User: What surface does this minibinder cover on its target, the t-SNARE coiled-coil homology domain-containing protein from Picrophilus oshimae?

Target: MSVRTDIENLKKQKEILEDFISKLNDAMEDAVTSINDKTDDLELNDDDEQILTEVSLLSEAVEVDMMHLLRDLEELVQGMDDMDKKFKLSK

Starting binder: SLTLREKIVKYYYLLVRIDAKLDGEDPEEEIVDVEGVSDEEFEEILEDIIRVARRVARKIRRR

Predicted structure:
């Protein structure tokens, strides 16, 4: 298998991840916002309030981690693409 | 601290519990071994998590 094929596969995986991250972040934000806006209507007990607090904290932590992952993948793809272009030009 | 995979698993199961409570159920507290989730189980969670989050948001807005 060629380096070019590996780069193209990685770019395709990056596109899939970007789409998933965007959709998941939007869905998580929508869920957390809805929960926070309607807390009184949900008739929550103390255990439920702890769950909602944890959901909000996890939503924020997951979003940050996913954006860091995407940033690292973008840097990797760019670095591999740059290296591949250098080898082709030096031939 | 939890890895991103473990955070996603924990978040998913909390959403499932909230979703059940919104239907008027009183789901039992489940102890989820987020570290013990197999790759196949995690893939299933990833396929379902957006749908569950959207369903929770819709149910809340209807109340």
């Amino acid at each position: 298998m060629s380096v070019r094929t590996d780069i193209e596969n990685l770019k395709k995986q990056k596109e899939i991840l970007e789409d998933f991250i965007s959709k998941l972040n939007d869905a998580m934000e929508d869920a957390v916002t809805s929960i926070n806006d309607k807390t009184d209507d949900l008739e929550l007990n103390d255990d439920d309030e702890q769950i909602l607090t944890e959901v909000s904290l996890l939503s924020e932590a997951v979003e940050v981690d996913m954006m860091h992952l995407l940033r690292d993948l973008e840097e990797l793809v760019q670095g591999m693409d740059d290296m591949d272009k250098k080898f082709k030009l030096s031939k | 601290s939890l890895t991103l995979r473990e955070k996603i698993v924990k978040y998913y199961y909390l959403l499932v519990r909230i979703d059940a409570k919104l239907d008027g159920e009183d789901p039992e507290e489940e102890i989820v071994d987020v570290e013990g989730v197999s790759d196949e189980e995690f893939e299933e969670i990833l396929e379902d998590i957006i749908r569950v989050a959207r369903r929770v948001a819709r149910k809340i807005r209807r109340r």

Expert: It covers a long, largely hydrophobic helical surface with charged edges. Binder helix 1 runs along the target from D48 to M66, and helix 2 follows it from F20 to K38. All structures and outcomes here are computed, not measured, and real binding may differ. Each step makes replacements in the template, the best binder so far.

User: Is the Y11→F/I60→V version a better binder than the starting template?

Expert: Yes, it is predicted to be better, and it becomes the template. F11 keeps tyrosine's contacts with target M28, V55, L58 and S59, a mostly nonpolar patch that may have little use for a hydroxyl. V60 sits against target S34, I35 and K38, as isoleucine does. Either replacement could account for the gain.

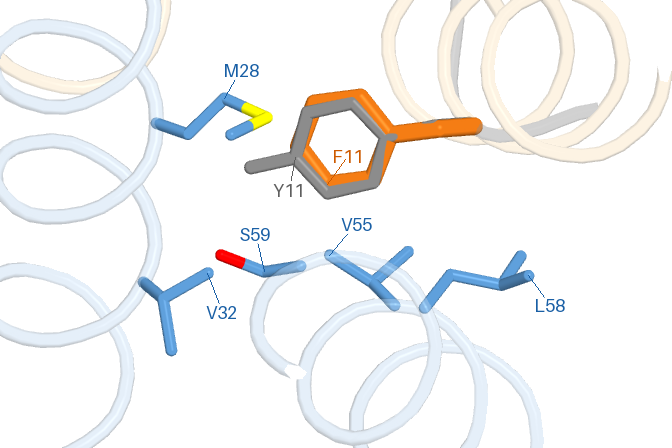
Y11→F beside target M28, V55 and L58, with the old side chain gray, the new one orange and target residues blue. Dashes in these pictures mark polar contacts in a single prediction; a bond that most other predictions lack is treated as absent in the text.

User: In which direction does R17→Y/A53→N push binding?

Expert: Upward in the prediction, so both are kept. Y17 lies against target I51, like arginine, and its ring may suit that nonpolar neighbor. N53 gives up alanine's contact with target A27. The binder also shifts, bringing its L15 onto target A31, so the benefit may be indirect.

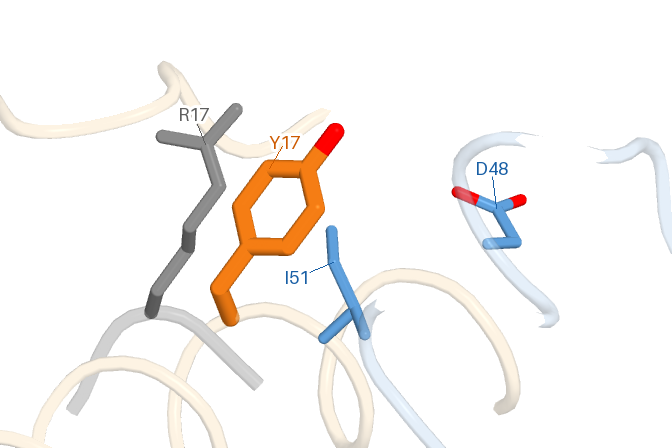
R17→Y beside target D48 and I51.

User: I claim L15→M/I49→L improves on the template. Do you agree?

Expert: I disagree; predicted binding is about equal, and the template stays. As the binder shifts, position 15 trades target A31 and I35 for V55, while position 49 still meets target L24. This looks like an even exchange of hydrophobic contacts.

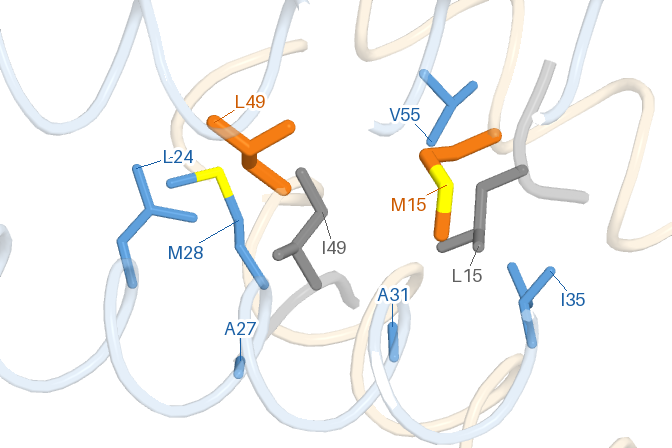
L15→M/I49→L among target L24, A31, I35 and V55.

User: Does K21→S/R51→I weaken the binder?

Expert: Yes, it is predicted to be weaker, so neither is kept. K21 forms a salt bridge with target D48, whereas the short, neutral serine offers only a hydrogen bond. Losing the charge pair is a plausible cause, though position 51, which has no lasting target contact, changes too.

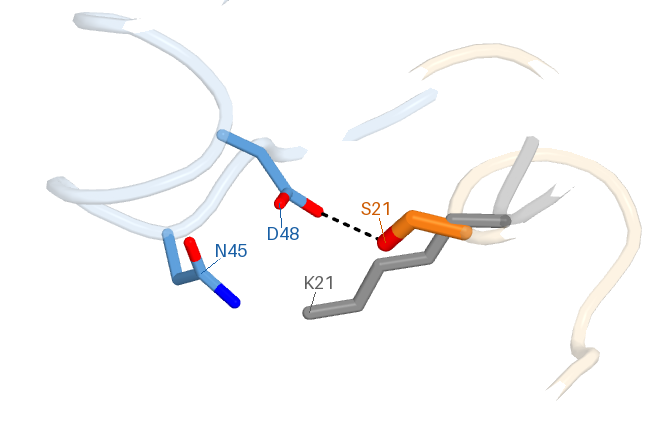
K21→S near target N45 and D48.

User: Is L4→M/I8→N/R51→T better than the template?

Expert: No, it is predicted to be far poorer and is discarded. Position 4 trades target V62 for L69, and the binder's L15 loses target A31 and I35. N8 still meets target V62, but a polar amide probably suits that hydrocarbon poorly. Position 51 remains out of contact.

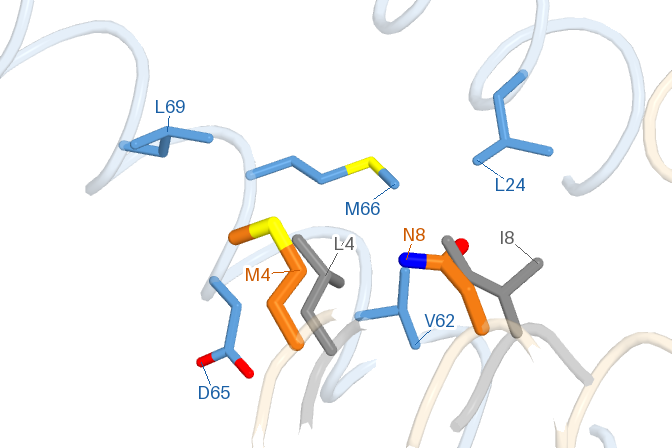
L4→M and I8→N near target V62, D65, M66 and L69.

User: Which way does F11→M/D23→Y move binding?

Expert: Sharply downward in the prediction, so the template stands. M11 keeps target M28, L58 and S59 but lacks the ring's contacts with V32 and V55. At position 23, a salt bridge to target K38 becomes a hydrogen bond. Either loss could matter.

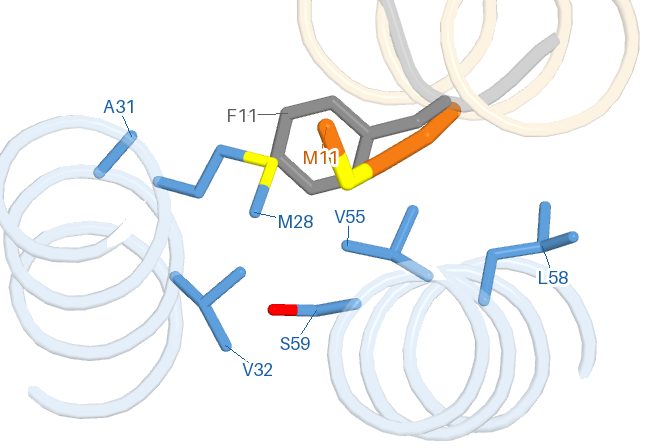
F11→M among target M28, V32, V55 and L58.

User: Suppose I say I8→L/E43→A binds better. Agree or disagree?

Expert: Disagree; computed binding is about the same, and neither is adopted. L8 reaches target L24 and M28 as well as V62, while position 43 makes no lasting contact either way. Extra contacts need not mean a better design.

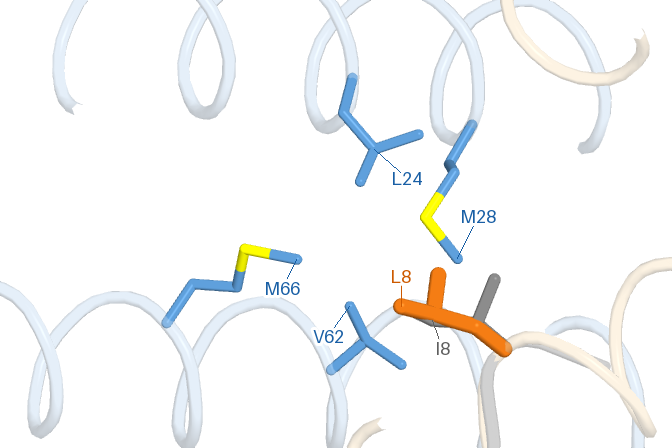
I8→L near target L24, M28 and V62.

User: Does K7→L/L22→S/R51→N make a weaker binder?

Expert: No, predicted binding is essentially unchanged, and the template stays. Position 7 loses target L58 and its salt bridge to D65. S22 gives up target I35 and T39 but hydrogen-bonds to K38, and position 51 remains unengaged. The new bond may compensate, but the contacts don't fully explain the tie.

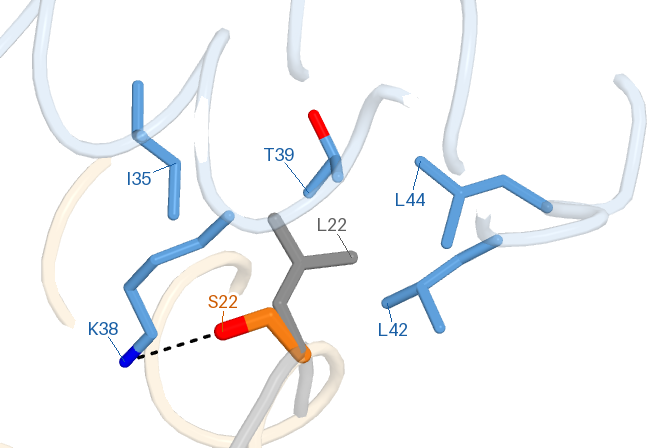
L22→S near target I35, K38 and T39.

User: Does K7→R/L46→A give a better binder?

Expert: No, the prediction is far poorer, and both are dropped. R7 preserves lysine's contacts, including the salt bridge to target D65. On helix 2, A46 keeps target F20 but no longer reaches L24. Lost hydrophobic bulk is the likelier cause, though it isn't isolated.

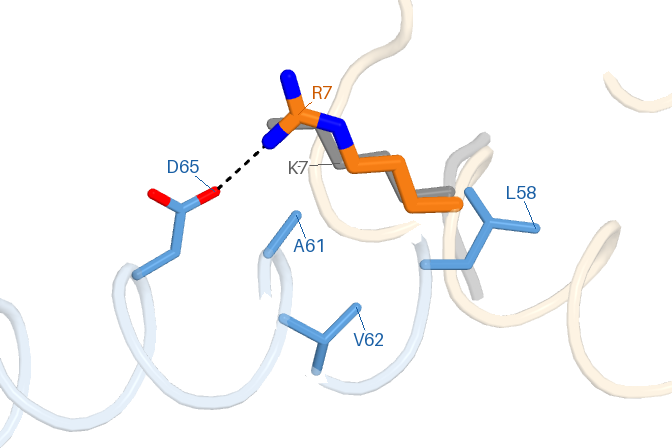
K7→R beside target L58, A61 and D65.

User: Where does I8→L/F11→M/E29→P take binding?

Expert: Upward, as modelled, and all three enter the template. The binder shifts, with position 11 exchanging target V32 and V55 for V62, which position 8 continues to touch. Binder L14 and L15 now cover target V55, and binder Y17 hydrogen-bonds to target D48. P29 has no lasting target contact but might stiffen its loop. I8→L and F11→M each appear in earlier steps that bring no gain, so context seems to matter.

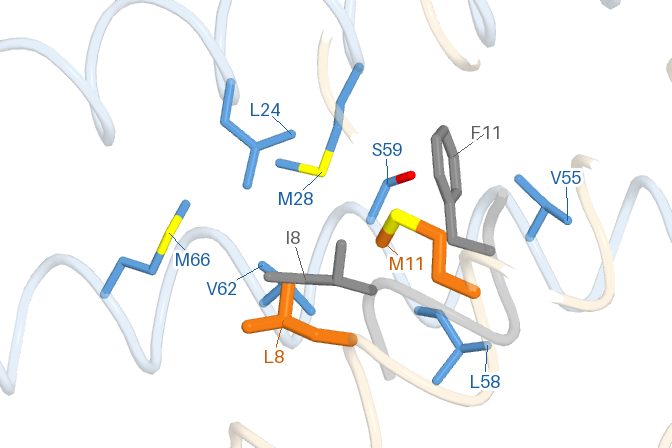
F11→M and I8→L among target M28, V55, L58 and V62.

User: My claim is that I31→E/I49→L beats this template. Agreed?

Expert: No, they are predicted to be on par, so the template holds. Loop position 31 has no stable target partner either way, and leucine at 49 meets target L24 just as the similarly sized isoleucine does.

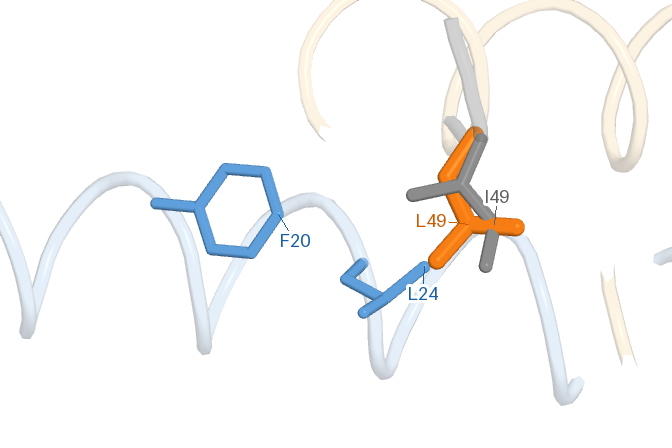
I49→L beside target F20 and L24.

User: Is binding weaker with L46→M/V56→A/R61→H?

Expert: Yes, much weaker in the prediction, and none is kept. M46 still touches target F20, but the small A56 loses target I35. H61 loses arginine's salt bridge to target D30 and hydrogen bond to S34. Together, the shorter side chains probably loosen this end of helix 2.

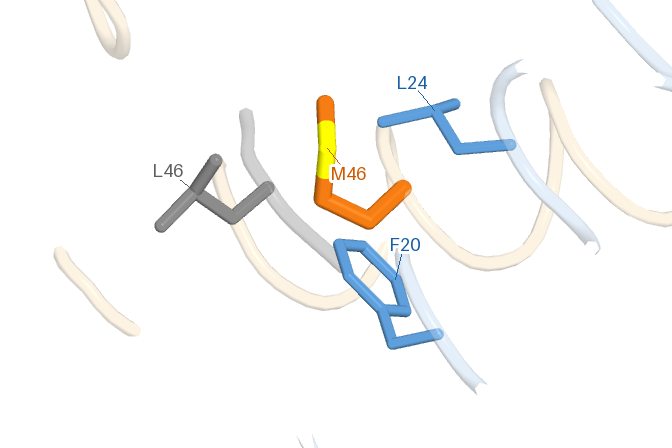
L46→M near target F20 and L24.

User: Is the K7→I/N53→S/R54→Q version an improvement?

Expert: No, it is expected to bind far worse and is set aside. I7 cannot form lysine's salt bridge to target D65. In the current template, N53 rests against target A27, M28 and A31, whereas serine reaches only A27. Position 54 just grazes the target either way. Since an earlier step tolerates losing that bridge, the loss at 53 may contribute.

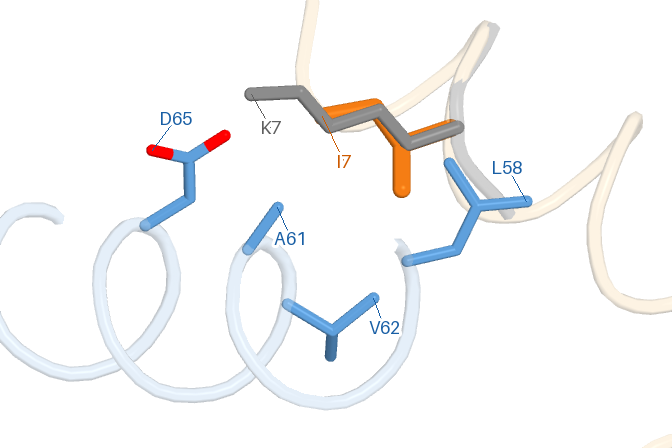
K7→I near target L58, A61 and D65.

User: In which direction does I50→F/N53→Y send binding?

Expert: Steeply downward, as computed, so the template remains. F50 retains target F20, K23 and L24. Y53 adds target L24 and a hydrogen bond to S59, while binder I49 loses its hold on target L24. The contacts alone don't explain the drop, though two new rings may crowd the interface.

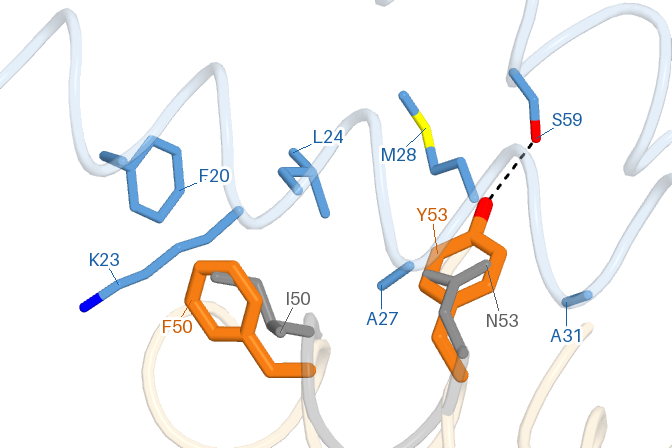
N53→Y/I50→F among target F20, L24, M28 and S59.

User: Would you agree that L4→M/K7→P/L14→M binds better?

Expert: No, predicted binding is far worse, and the variant is dropped. M4 keeps leucine's partners and M14 adds target L58. However, P7 loses the salt bridge to target D65, and binder K10 loses its own to target E54. Proline lacks a backbone amide hydrogen and may disrupt helix 1.

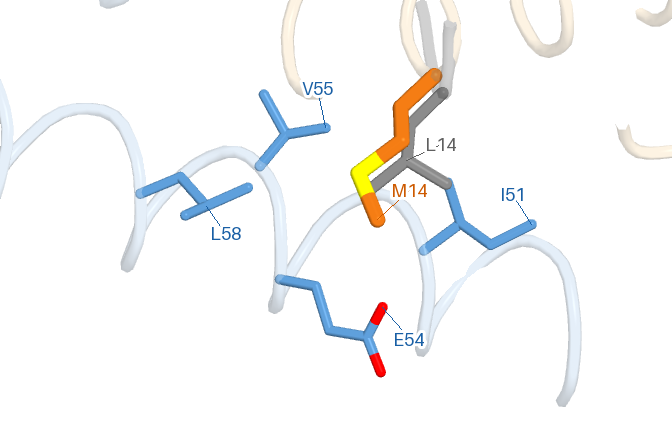
L14→M among target I51, E54, V55 and L58.

User: Does L4→M/I18→L/L46→A weaken binding?

Expert: Yes, it is predicted to, so none carries forward. M4 loses target V62, L18 keeps target I51 and L52, and A46 only brushes target F20. Thinner hydrophobic packing at 4 and 46 is a reasonable explanation.

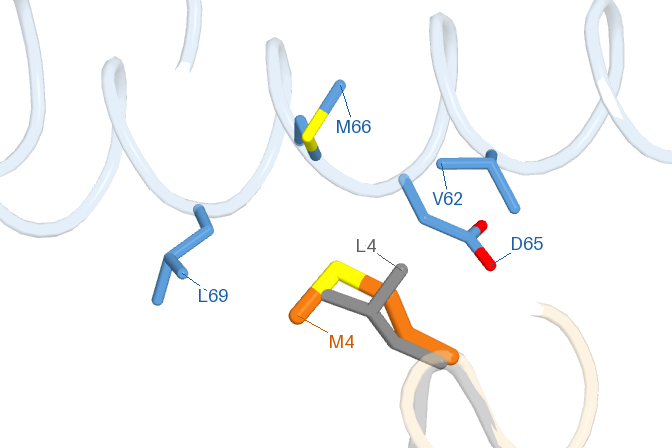
L4→M near target V62, D65 and M66.

User: Is L15→Y/I50→M/R54→L a better binder than the template?

Expert: No, it is modelled as poorer and is not adopted. Y15 keeps target V55, adding A31 and a hydrogen bond to S59, and L54 settles against target A27. But M50 loses target L24, binder L14 loses target I51, and binder N53 loses target A31. The new packing may displace more useful contacts.

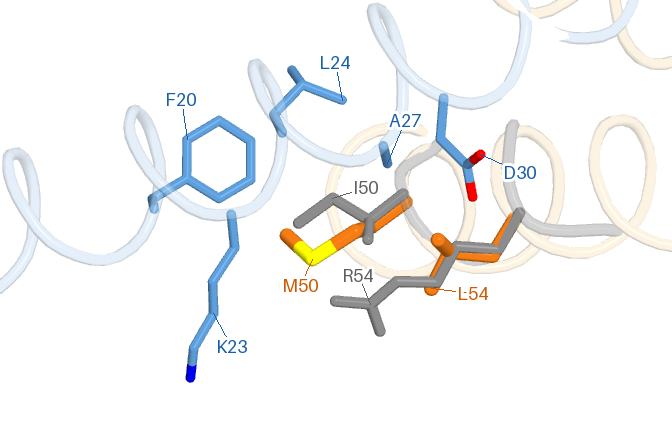
I50→M and R54→L near target F20, K23, L24 and A27.

User: Which design comes out best, and what does this target want?

Expert: The best carries I8→L/Y11→M/R17→Y/E29→P/A53→N/I60→V. It is predicted to bind far better than the start, with a confidently modelled interface.

Final binder: SLTLREKLVKMYYLLVYIDAKLDGEDPEPEIVDVEGVSDEEFEEILEDIIRVNRRVARKVRRR

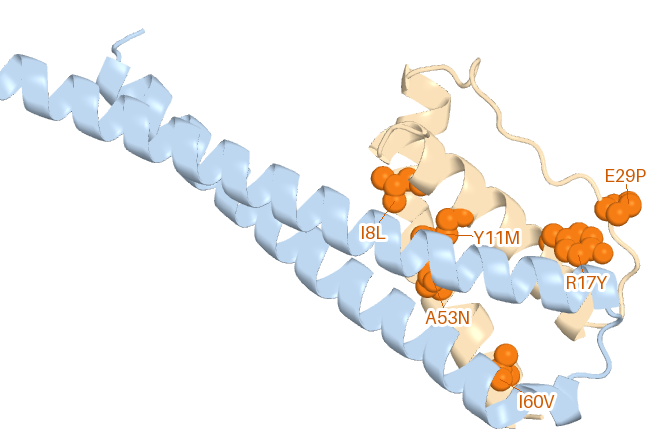
The final complex, with the target pale blue, the binder pale orange and side chains that differ from the start as orange spheres.

The predictions favor mostly medium-sized hydrophobic side chains along both helices. On helix 1, L4, L8, M11, L14, L15 and I18 cover the target's nonpolar strip from I51 to M66. On helix 2, L46, I49 and I50 cover target F20 and L24, N53 fits beside target A27, and V56 and V60 meet target I35. Polar partners line the edges: binder K7, K10, K21 and R61 pair with target D65, E54, D48 and D30 respectively, and binder Y17 hydrogen-bonds to target D48.

The predictions tolerate leucine at 49 and, in one combination, at 7. They disfavor designs with proline in helix 1, asparagine at 8, shortened side chains at 21, 46, 56 or 61, or rings at both 50 and 53. Every step combines replacements, so these preferences for individual positions remain inferences.